Biochemist: The target is a carbonic anhydrase from Lentzea, possibly just one domain, and the binder is a 94-residue minibinder.

Target: MQRLLDGNKRLLSSQTLHTQTLDQIRRHATGQSPYAQVFGCADSRVPVEAIFDEDFGDVFVTRTAGNVLSEPTIGTIEYGVVALNTPLIMVLGHQSCGAVKAAVEAAKDPAKTPQGALGALVSALVPAAQQVADRGGDVYAAALEAHIRATVATLQGNPVLAGRITDGRLRVVGASYDLATAKVTVY

Starting binder: DIRKEIRNIILRIQMTIRSIVRIIRRSQRMDQIAAEIIRQLRQEGDNEENRREIRGVRQAMRRLDRNTRERVAELIRVIRRLLRKLIRLLRRLA

Folding the sequences together gives this model.
Amino acid sequence: MQRLLDGNKRLLSSQTLHTQTLDQIRRHATGQSPYAQVFGCADSRVPVEAIFDEDFGDVFVTRTAGNVLSEPTIGTIEYGVVALNTPLIMVLGHQSCGAVKAAVEAAKDPAKTPQGALGALVSALVPAAQQVADRGGDVYAAALEAHIRATVATLQGNPVLAGRITDGRLRVVGASYDLATAKVTVY
Amino acid sequence: DIRKEIRNIILRIQMTIRSIVRIIRRSQRMDQIAAEIIRQLRQEGDNEENRREIRGVRQAMRRLDRNTRERVAELIRVIRRLLRKLIRLLRRLA
Repeated sequence: MQRLLDGNKRLLSSQTLHTQTLDQIRRHATGQSPYAQVFGCADSRVPVEAIFDEDFGDVFVTRTAGNVLSEPTIGTIEYGVVALNTPLIMVLGHQSCGAVKAAVEAAKDPAKTPQGALGALVSALVPAAQQVADRGGDVYAAALEAHIRATVATLQGNPVLAGRITDGRLRVVGASYDLATAKVTVY
Repeated sequence: DIRKEIRNIILRIQMTIRSIVRIIRRSQRMDQIAAEIIRQLRQEGDNEENRREIRGVRQAMRRLDRNTRERVAELIRVIRRLLRKLIRLLRRLA
């Protein structure tokens, strides 16, 4: 975890180290050994490798709108642990997430739920929005935190990952990225 | 419009019930996977490594069950609040 946070600190101070070259790409042609994995949002403003100033092959990345777990995304995260032996899963949300905002709106007015698979994606976020719907203050921030914490808990309860978590070989953490400051804050 | 409010609350109750069902179904699927993993570990042999893995899976399931119960309980409280609001609106309509 400290290596991820150090990369974000370099970004915050404009002291990033990595450039993209063909030689770097070619060095990874035969395999990968990422030291961590990050489950992020698909938001185009939240590129995981750039946020953490990481090079090709350093992190294993899964992204969905709103950090929504599905069977394929769970399988991808399991692959990063079982096949690649990553010792850390970071669930990285961000402020002003469009999917979280849509879930907050749907929780208050279900007629606003989109049709099709987009509706299913929003509906996966709705339980977190429902839990905080009647709270005062910044309901969006509360829904985001509730969703990220629920996602961490779901991964911590995953039986495929359980032995590694119990033995201390795997940690699952939640965090948020601030679009205005570029800072990553761990929950 | 009181009729629009009533319709909205009914839809919110229905949506909350669907959220509860989703959470329970995910927990049930994880329980099934856990049972398969434990069965496989027992078939591989009775050794300290496999016993430790089985304990880890059981601990994860207890944590998942607790989390599931807490999330469901919170959503049931949401339904109770919506039902109280619905009853008040129906009385005003009469």

Where is the site?

Structural biologist: It is a mostly helical surface around target Pro110, Pro127 and Gln130, plus a loop carrying Pro159. Every structure and binding outcome here is computed, not measured. Each variant edits the best binder so far, the template.

Biochemist: Binder Ala34 and Ile37 rest on target Pro159, Ile37 also on Val160, and Leu64 grazes Gly157. Do A34L, I37R and L64M strengthen binding?

Structural biologist: No, predicted binding gets weaker. Leu34 keeps target Pro159, but Arg37 and Met64 make no lasting contact. A charge probably suits this nonpolar loop poorly, though no edit is isolated.

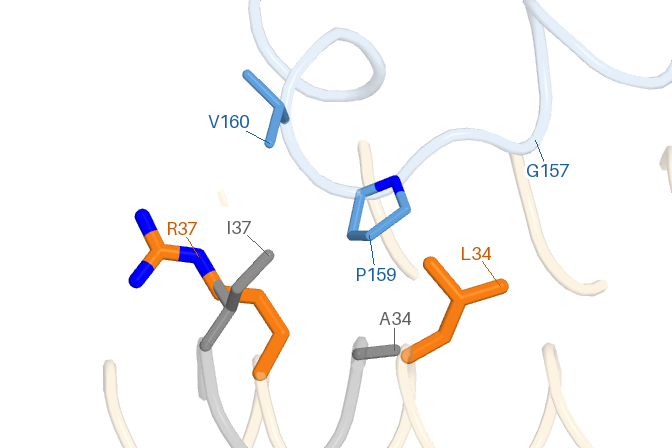
A34L and I37R, with old side chains gray, new ones orange, and target Gly157, Pro159 and Val160 blue. Dashes in these pictures mark polar contacts in a single prediction; the description keeps to bonds found in a majority of the models.

Biochemist: Binder Arg22 brushes target Ser123. Is the effect of R22M on affinity positive, negative or null?

Structural biologist: Positive, as modelled, so R22M enters the template. Met22 lies against target Ala124 and Pro127, which likely prefer a nonpolar neighbor.

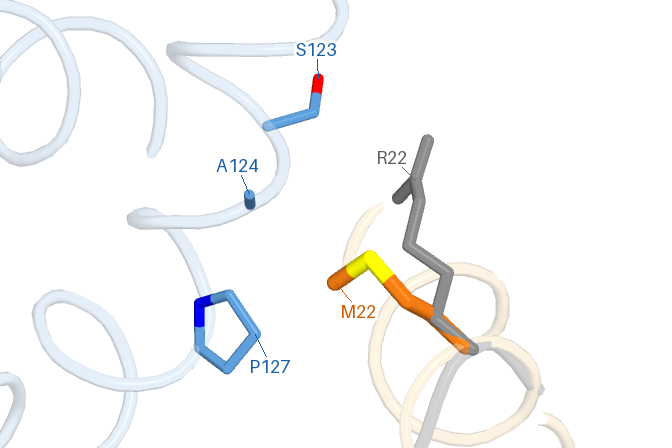
R22M beside target Ser123, Ala124 and Pro127.

Biochemist: Binder Met15 covers target Ala106, Pro110 and Val126, Ala34 meets Pro159, and Glu53 pairs with Arg169 near Asp167. True or false: M15F, A34L and E53K together would outperform the template.

Structural biologist: False, they are predicted to underperform badly. Phe15 and Leu34 keep the same partners, while Lys53 loses the salt bridge. That loss or the ring's bulk could be responsible.

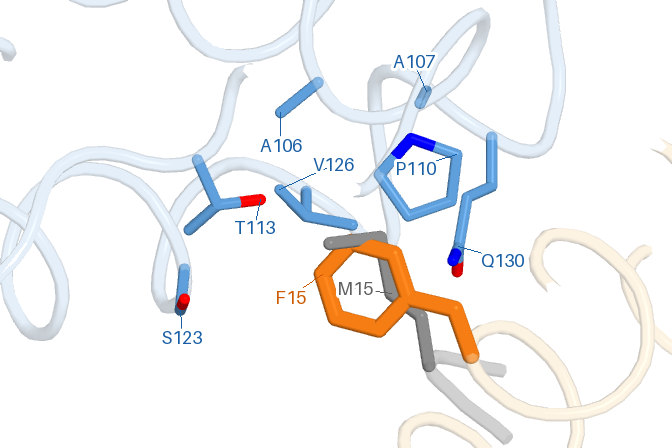
M15F beside target Ala106, Pro110 and Val126.

Biochemist: Binder Ile33 sits on target Pro159, Val57 skims Pro159 and Ala162, and Glu74 leans on Gln131. Tell me what I33L, V57I and E74D do to affinity.

Structural biologist: They raise predicted affinity, and all three carry forward. Leu33 and Ile57 press on target Pro159, while binder Asp74 and Arg71 both gain hydrogen bonds to target Gln131. Either snugger packing or those bonds could explain it.

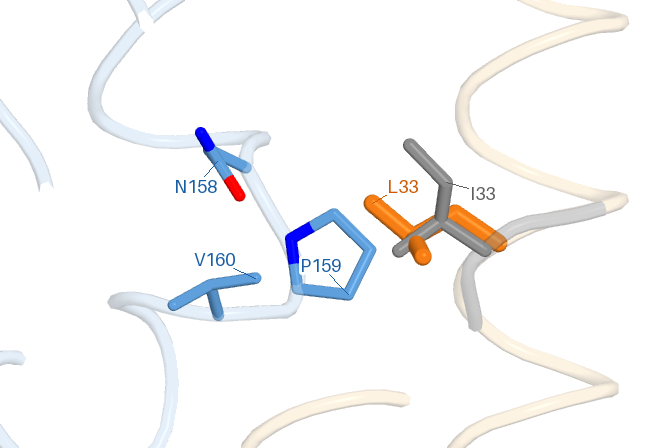
I33L beside target Asn158, Pro159 and Val160.

Biochemist: Binder Ser19 touches target Pro127 and hydrogen-bonds to Gln130. Tell me whether S19D affects binding.

Structural biologist: It seems to: predicted binding weakens sharply, and the binder cannot be placed reliably. Aspartate probably forces a charge into a close fit.

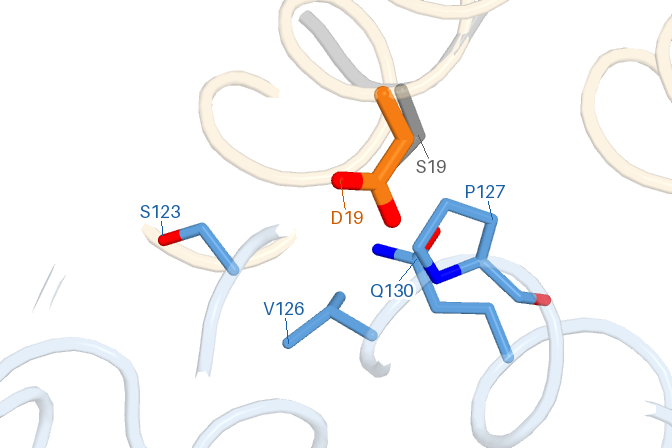
S19D laid onto the template's pose, beside target Pro127 and Gln130.

Biochemist: Back to binder Met15, on target Ala106, Pro110 and Val126. Up, down or flat for M15Q?

Structural biologist: Flat, by prediction, so methionine stays. Gln15 keeps target Pro110 and Val126 and hydrogen-bonds to Gln130 and the Ala106 backbone, perhaps repaying the cost of burying an amide.

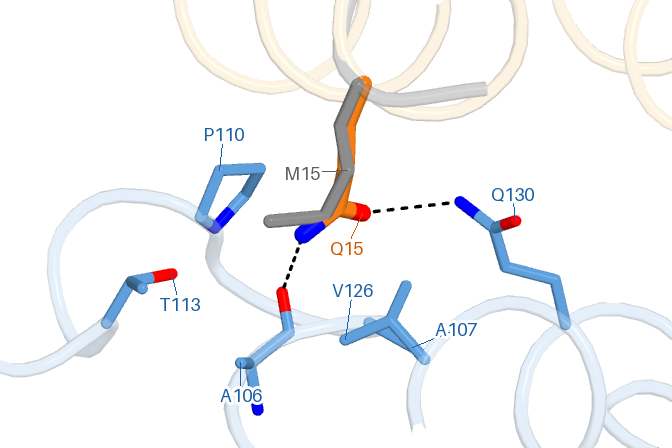
M15Q beside target Ala106, Pro110, Val126 and Gln130.

Biochemist: Binder Asn8 hydrogen-bonds to the target's Lys108 backbone and Thr16 to its Gln130, while Ile37 covers its Pro159 and Val160. Do N8I, T16V and I37L strengthen binding?

Structural biologist: No, modelled binding weakens. Leu37 keeps both partners, but Ile8 and Val16 lose those hydrogen bonds, and binder Arg71 loses its bond to target Gln131. The polar losses may be the cause.

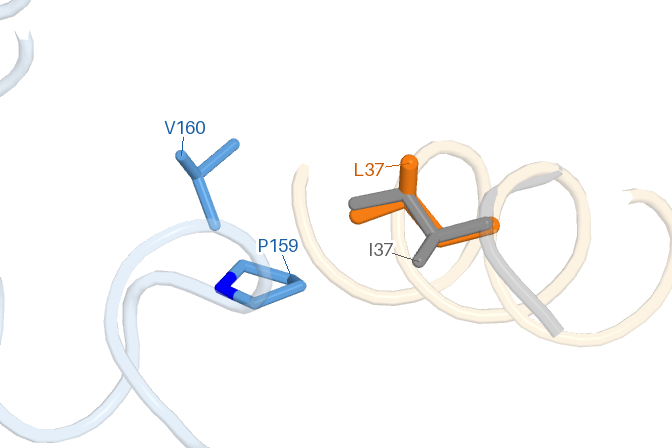
I37L beside target Pro159 and Val160.

Biochemist: Binder Arg29 has no persistent target partner in this template. Is R29K positive, negative or null?

Structural biologist: Null, as computed. Lys29 also finds no partner and keeps the charge, which likely explains the tie.

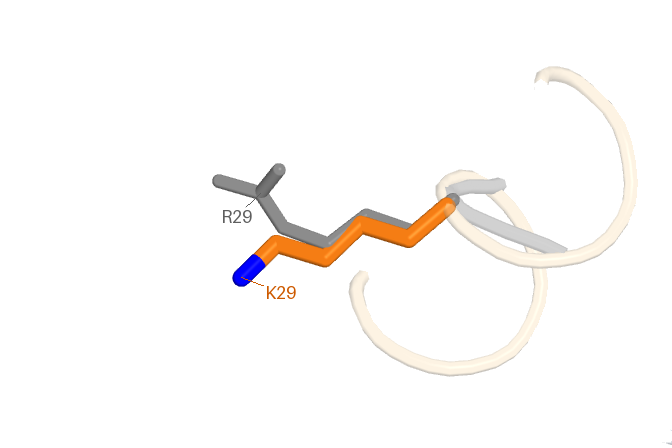
R29K, with no target residue near enough to draw.

Biochemist: Binder Asn8 bonds to the target's Lys108 backbone. True or false: N8I alone would outperform the template.

Structural biologist: False, the two are expected to tie. Ile8 only grazes target Lys108, so that bond seems dispensable. The earlier three-edit loss therefore probably involves T16V, I37L or both.

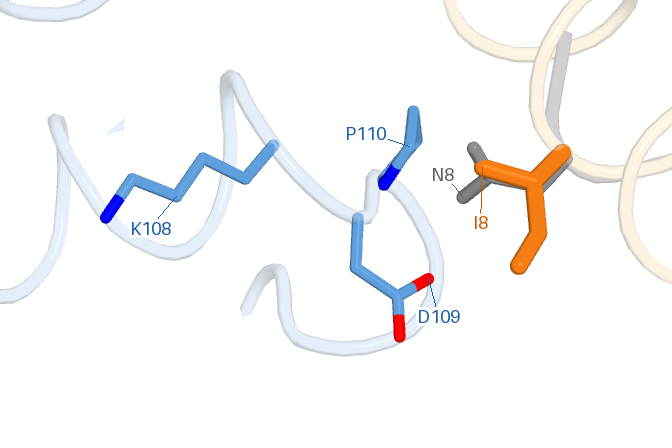
N8I beside target Lys108, Asp109 and Pro110.

Biochemist: Binder Ile57 contacts target Pro159. Tell me what the reversal I57V does to affinity.

Structural biologist: It leaves predicted affinity about unchanged, and Ile57 stays. Val57 hardly reaches target Pro159 and Ala162, suggesting the earlier gain owes more to I33L, E74D or both.

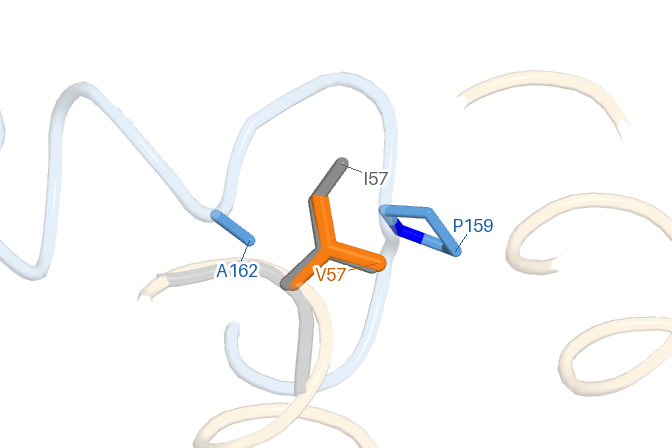
I57V beside target Pro159 and Ala162.

Biochemist: Binder Arg12 bonds to the target's Ala107 backbone and lies along Lys108 and Pro110. Binder Ile23 skims target Pro127, and Arg81 forms a salt bridge with Asp134. Do R12W, I23M and R81K affect binding?

Structural biologist: They seem to: predicted binding falls steeply, with no dependable placement. Losing both arginines may remove polar anchors, but individual blame is uncertain.

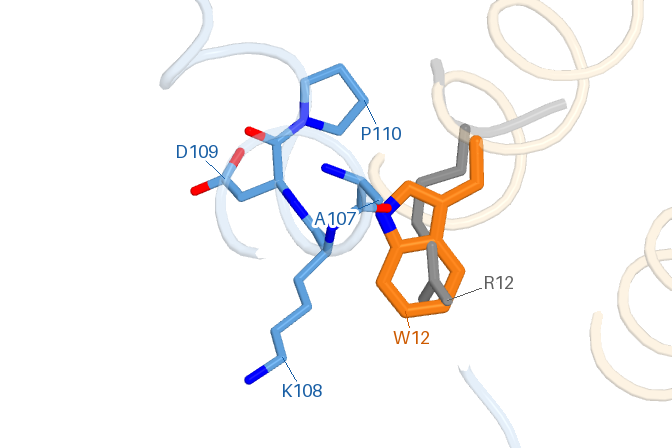
R12W beside target Ala107, Lys108 and Pro110.

Biochemist: Binder Met15 covers target Ala106, Pro110 and Val126, Ile37 covers Pro159 and Val160, and Gln59 brushes Thr166. Up, down or flat for M15R, I37M and Q59T?

Structural biologist: Down, in the prediction. Met37 and Thr59 keep similar contacts. Arg15 retains target Val126 and hydrogen-bonds to Thr113 but leaves Ala106 and Pro110, possibly a poor trade.

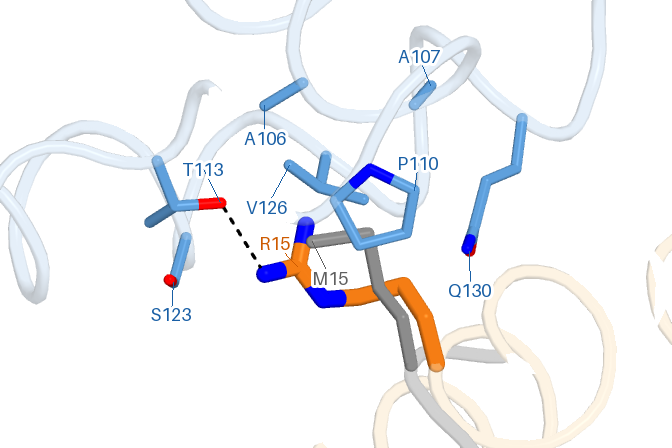
M15R beside target Pro110, Thr113 and Val126.

Biochemist: Binder Met30 rests on target Pro159, while Glu53 and Gln59 just reach target Gly163 and Thr166, respectively. Do M30R, E53D and Q59E strengthen binding?

Structural biologist: No, computed binding gets much weaker, and no trustworthy arrangement emerges. A charge against target Pro159 is a plausible cause, though the other edits may contribute.

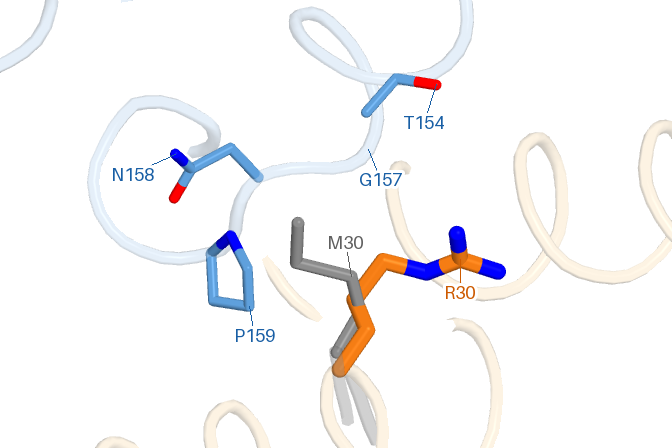
M30R laid onto the template's pose, beside target Asn158 and Pro159.

Biochemist: Binder Leu75 nestles against target Gln130 and Gln131. Is L75Q positive, negative or null?

Structural biologist: Strongly negative, as modelled. Gln75 touches target Pro127 and Gln130, and binder Ser19 loses its contacts with both. The amide seems to disrupt a fit that leucine supports.

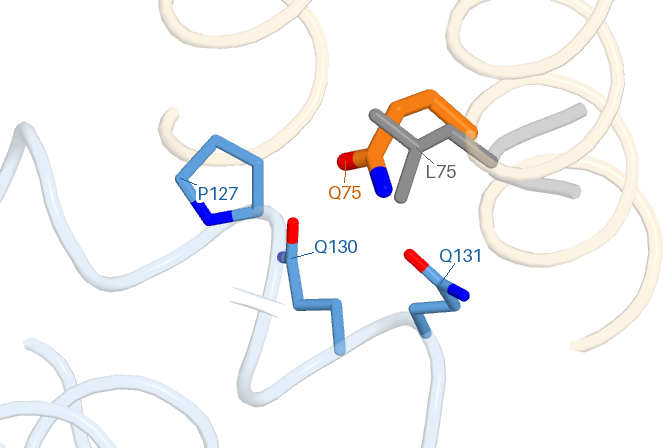
L75Q beside target Pro127, Gln130 and Gln131.

Biochemist: Binder Leu33 and Ile57 contact target Pro159, and Glu53 grazes Gly163. True or false: L33M, E53Q and I57F would outperform the template.

Structural biologist: False, they are expected to underperform. Met33 and Phe57 keep target Pro159, Phe57 adds Ala162, and Gln53 has no stable partner. Binder Met30, Ile37 and Met61 each lose a loop contact, so the ring may crowd them.

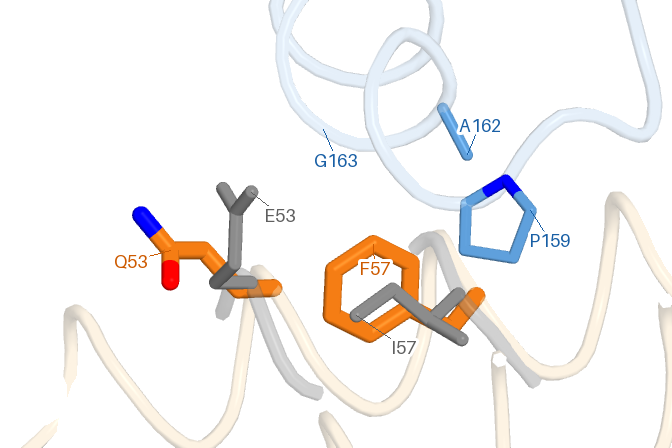
I57F and E53Q beside target Pro159, Ala162 and Gly163.

Biochemist: Return to binder Leu75, against target Gln130 and Gln131. What does L75F do to affinity?

Structural biologist: It lowers predicted affinity, though less than L75Q. Phe75 trades target Gln131 for Pro127, and binder Arg71 loses its hydrogen bond to Gln131. Shape apparently matters alongside hydrophobicity.

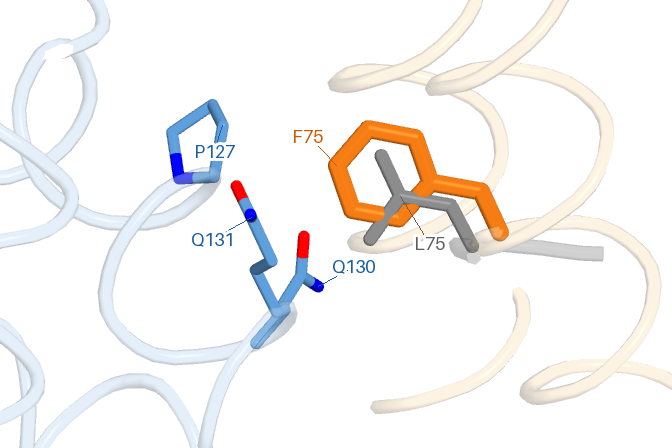
L75F beside target Pro127, Gln130 and Gln131.

Biochemist: Which design comes out best?

Structural biologist: The one carrying R22M, I33L, V57I and E74D, which is predicted to bind better than the start, with a confidently modelled interface.

Its sequence: DIRKEIRNIILRIQMTIRSIVMIIRRSQRMDQLAAEIIRQLRQEGDNEENRREIRGIRQAMRRLDRNTRERVADLIRVIRRLLRKLIRLLRRLA

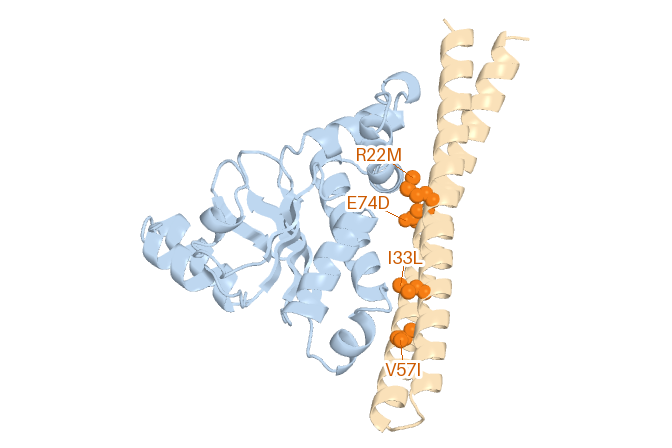
The whole final complex, target pale blue and binder pale orange, with side chains changed from the start as orange spheres.

Biochemist: So what does this target want from a binder?

Structural biologist: The predictions favor nonpolar side chains around target Pro159 and Val160, supplied by binder Met30, Leu33, Ile37 and Met61, with isoleucine or valine at 57. On the target helix spanning Ala124 to Gln131, they favor the binder's nonpolar Met22, small Ser19 and aliphatic Leu75. Binder Thr16, Arg71 and Asp74 offer hydrogen bonds to the glutamines there, and Arg12 and Arg81 look worth keeping, though none of these five is tested alone. Near target Pro110, binder position 15 accepts methionine or glutamine.

The predictions disfavor aspartate at binder position 19 and glutamine or phenylalanine at 75. Less certainly, since those edits come in groups, they argue against arginine at 15, 30 or 37 and aromatic rings at 12, 15 or 57.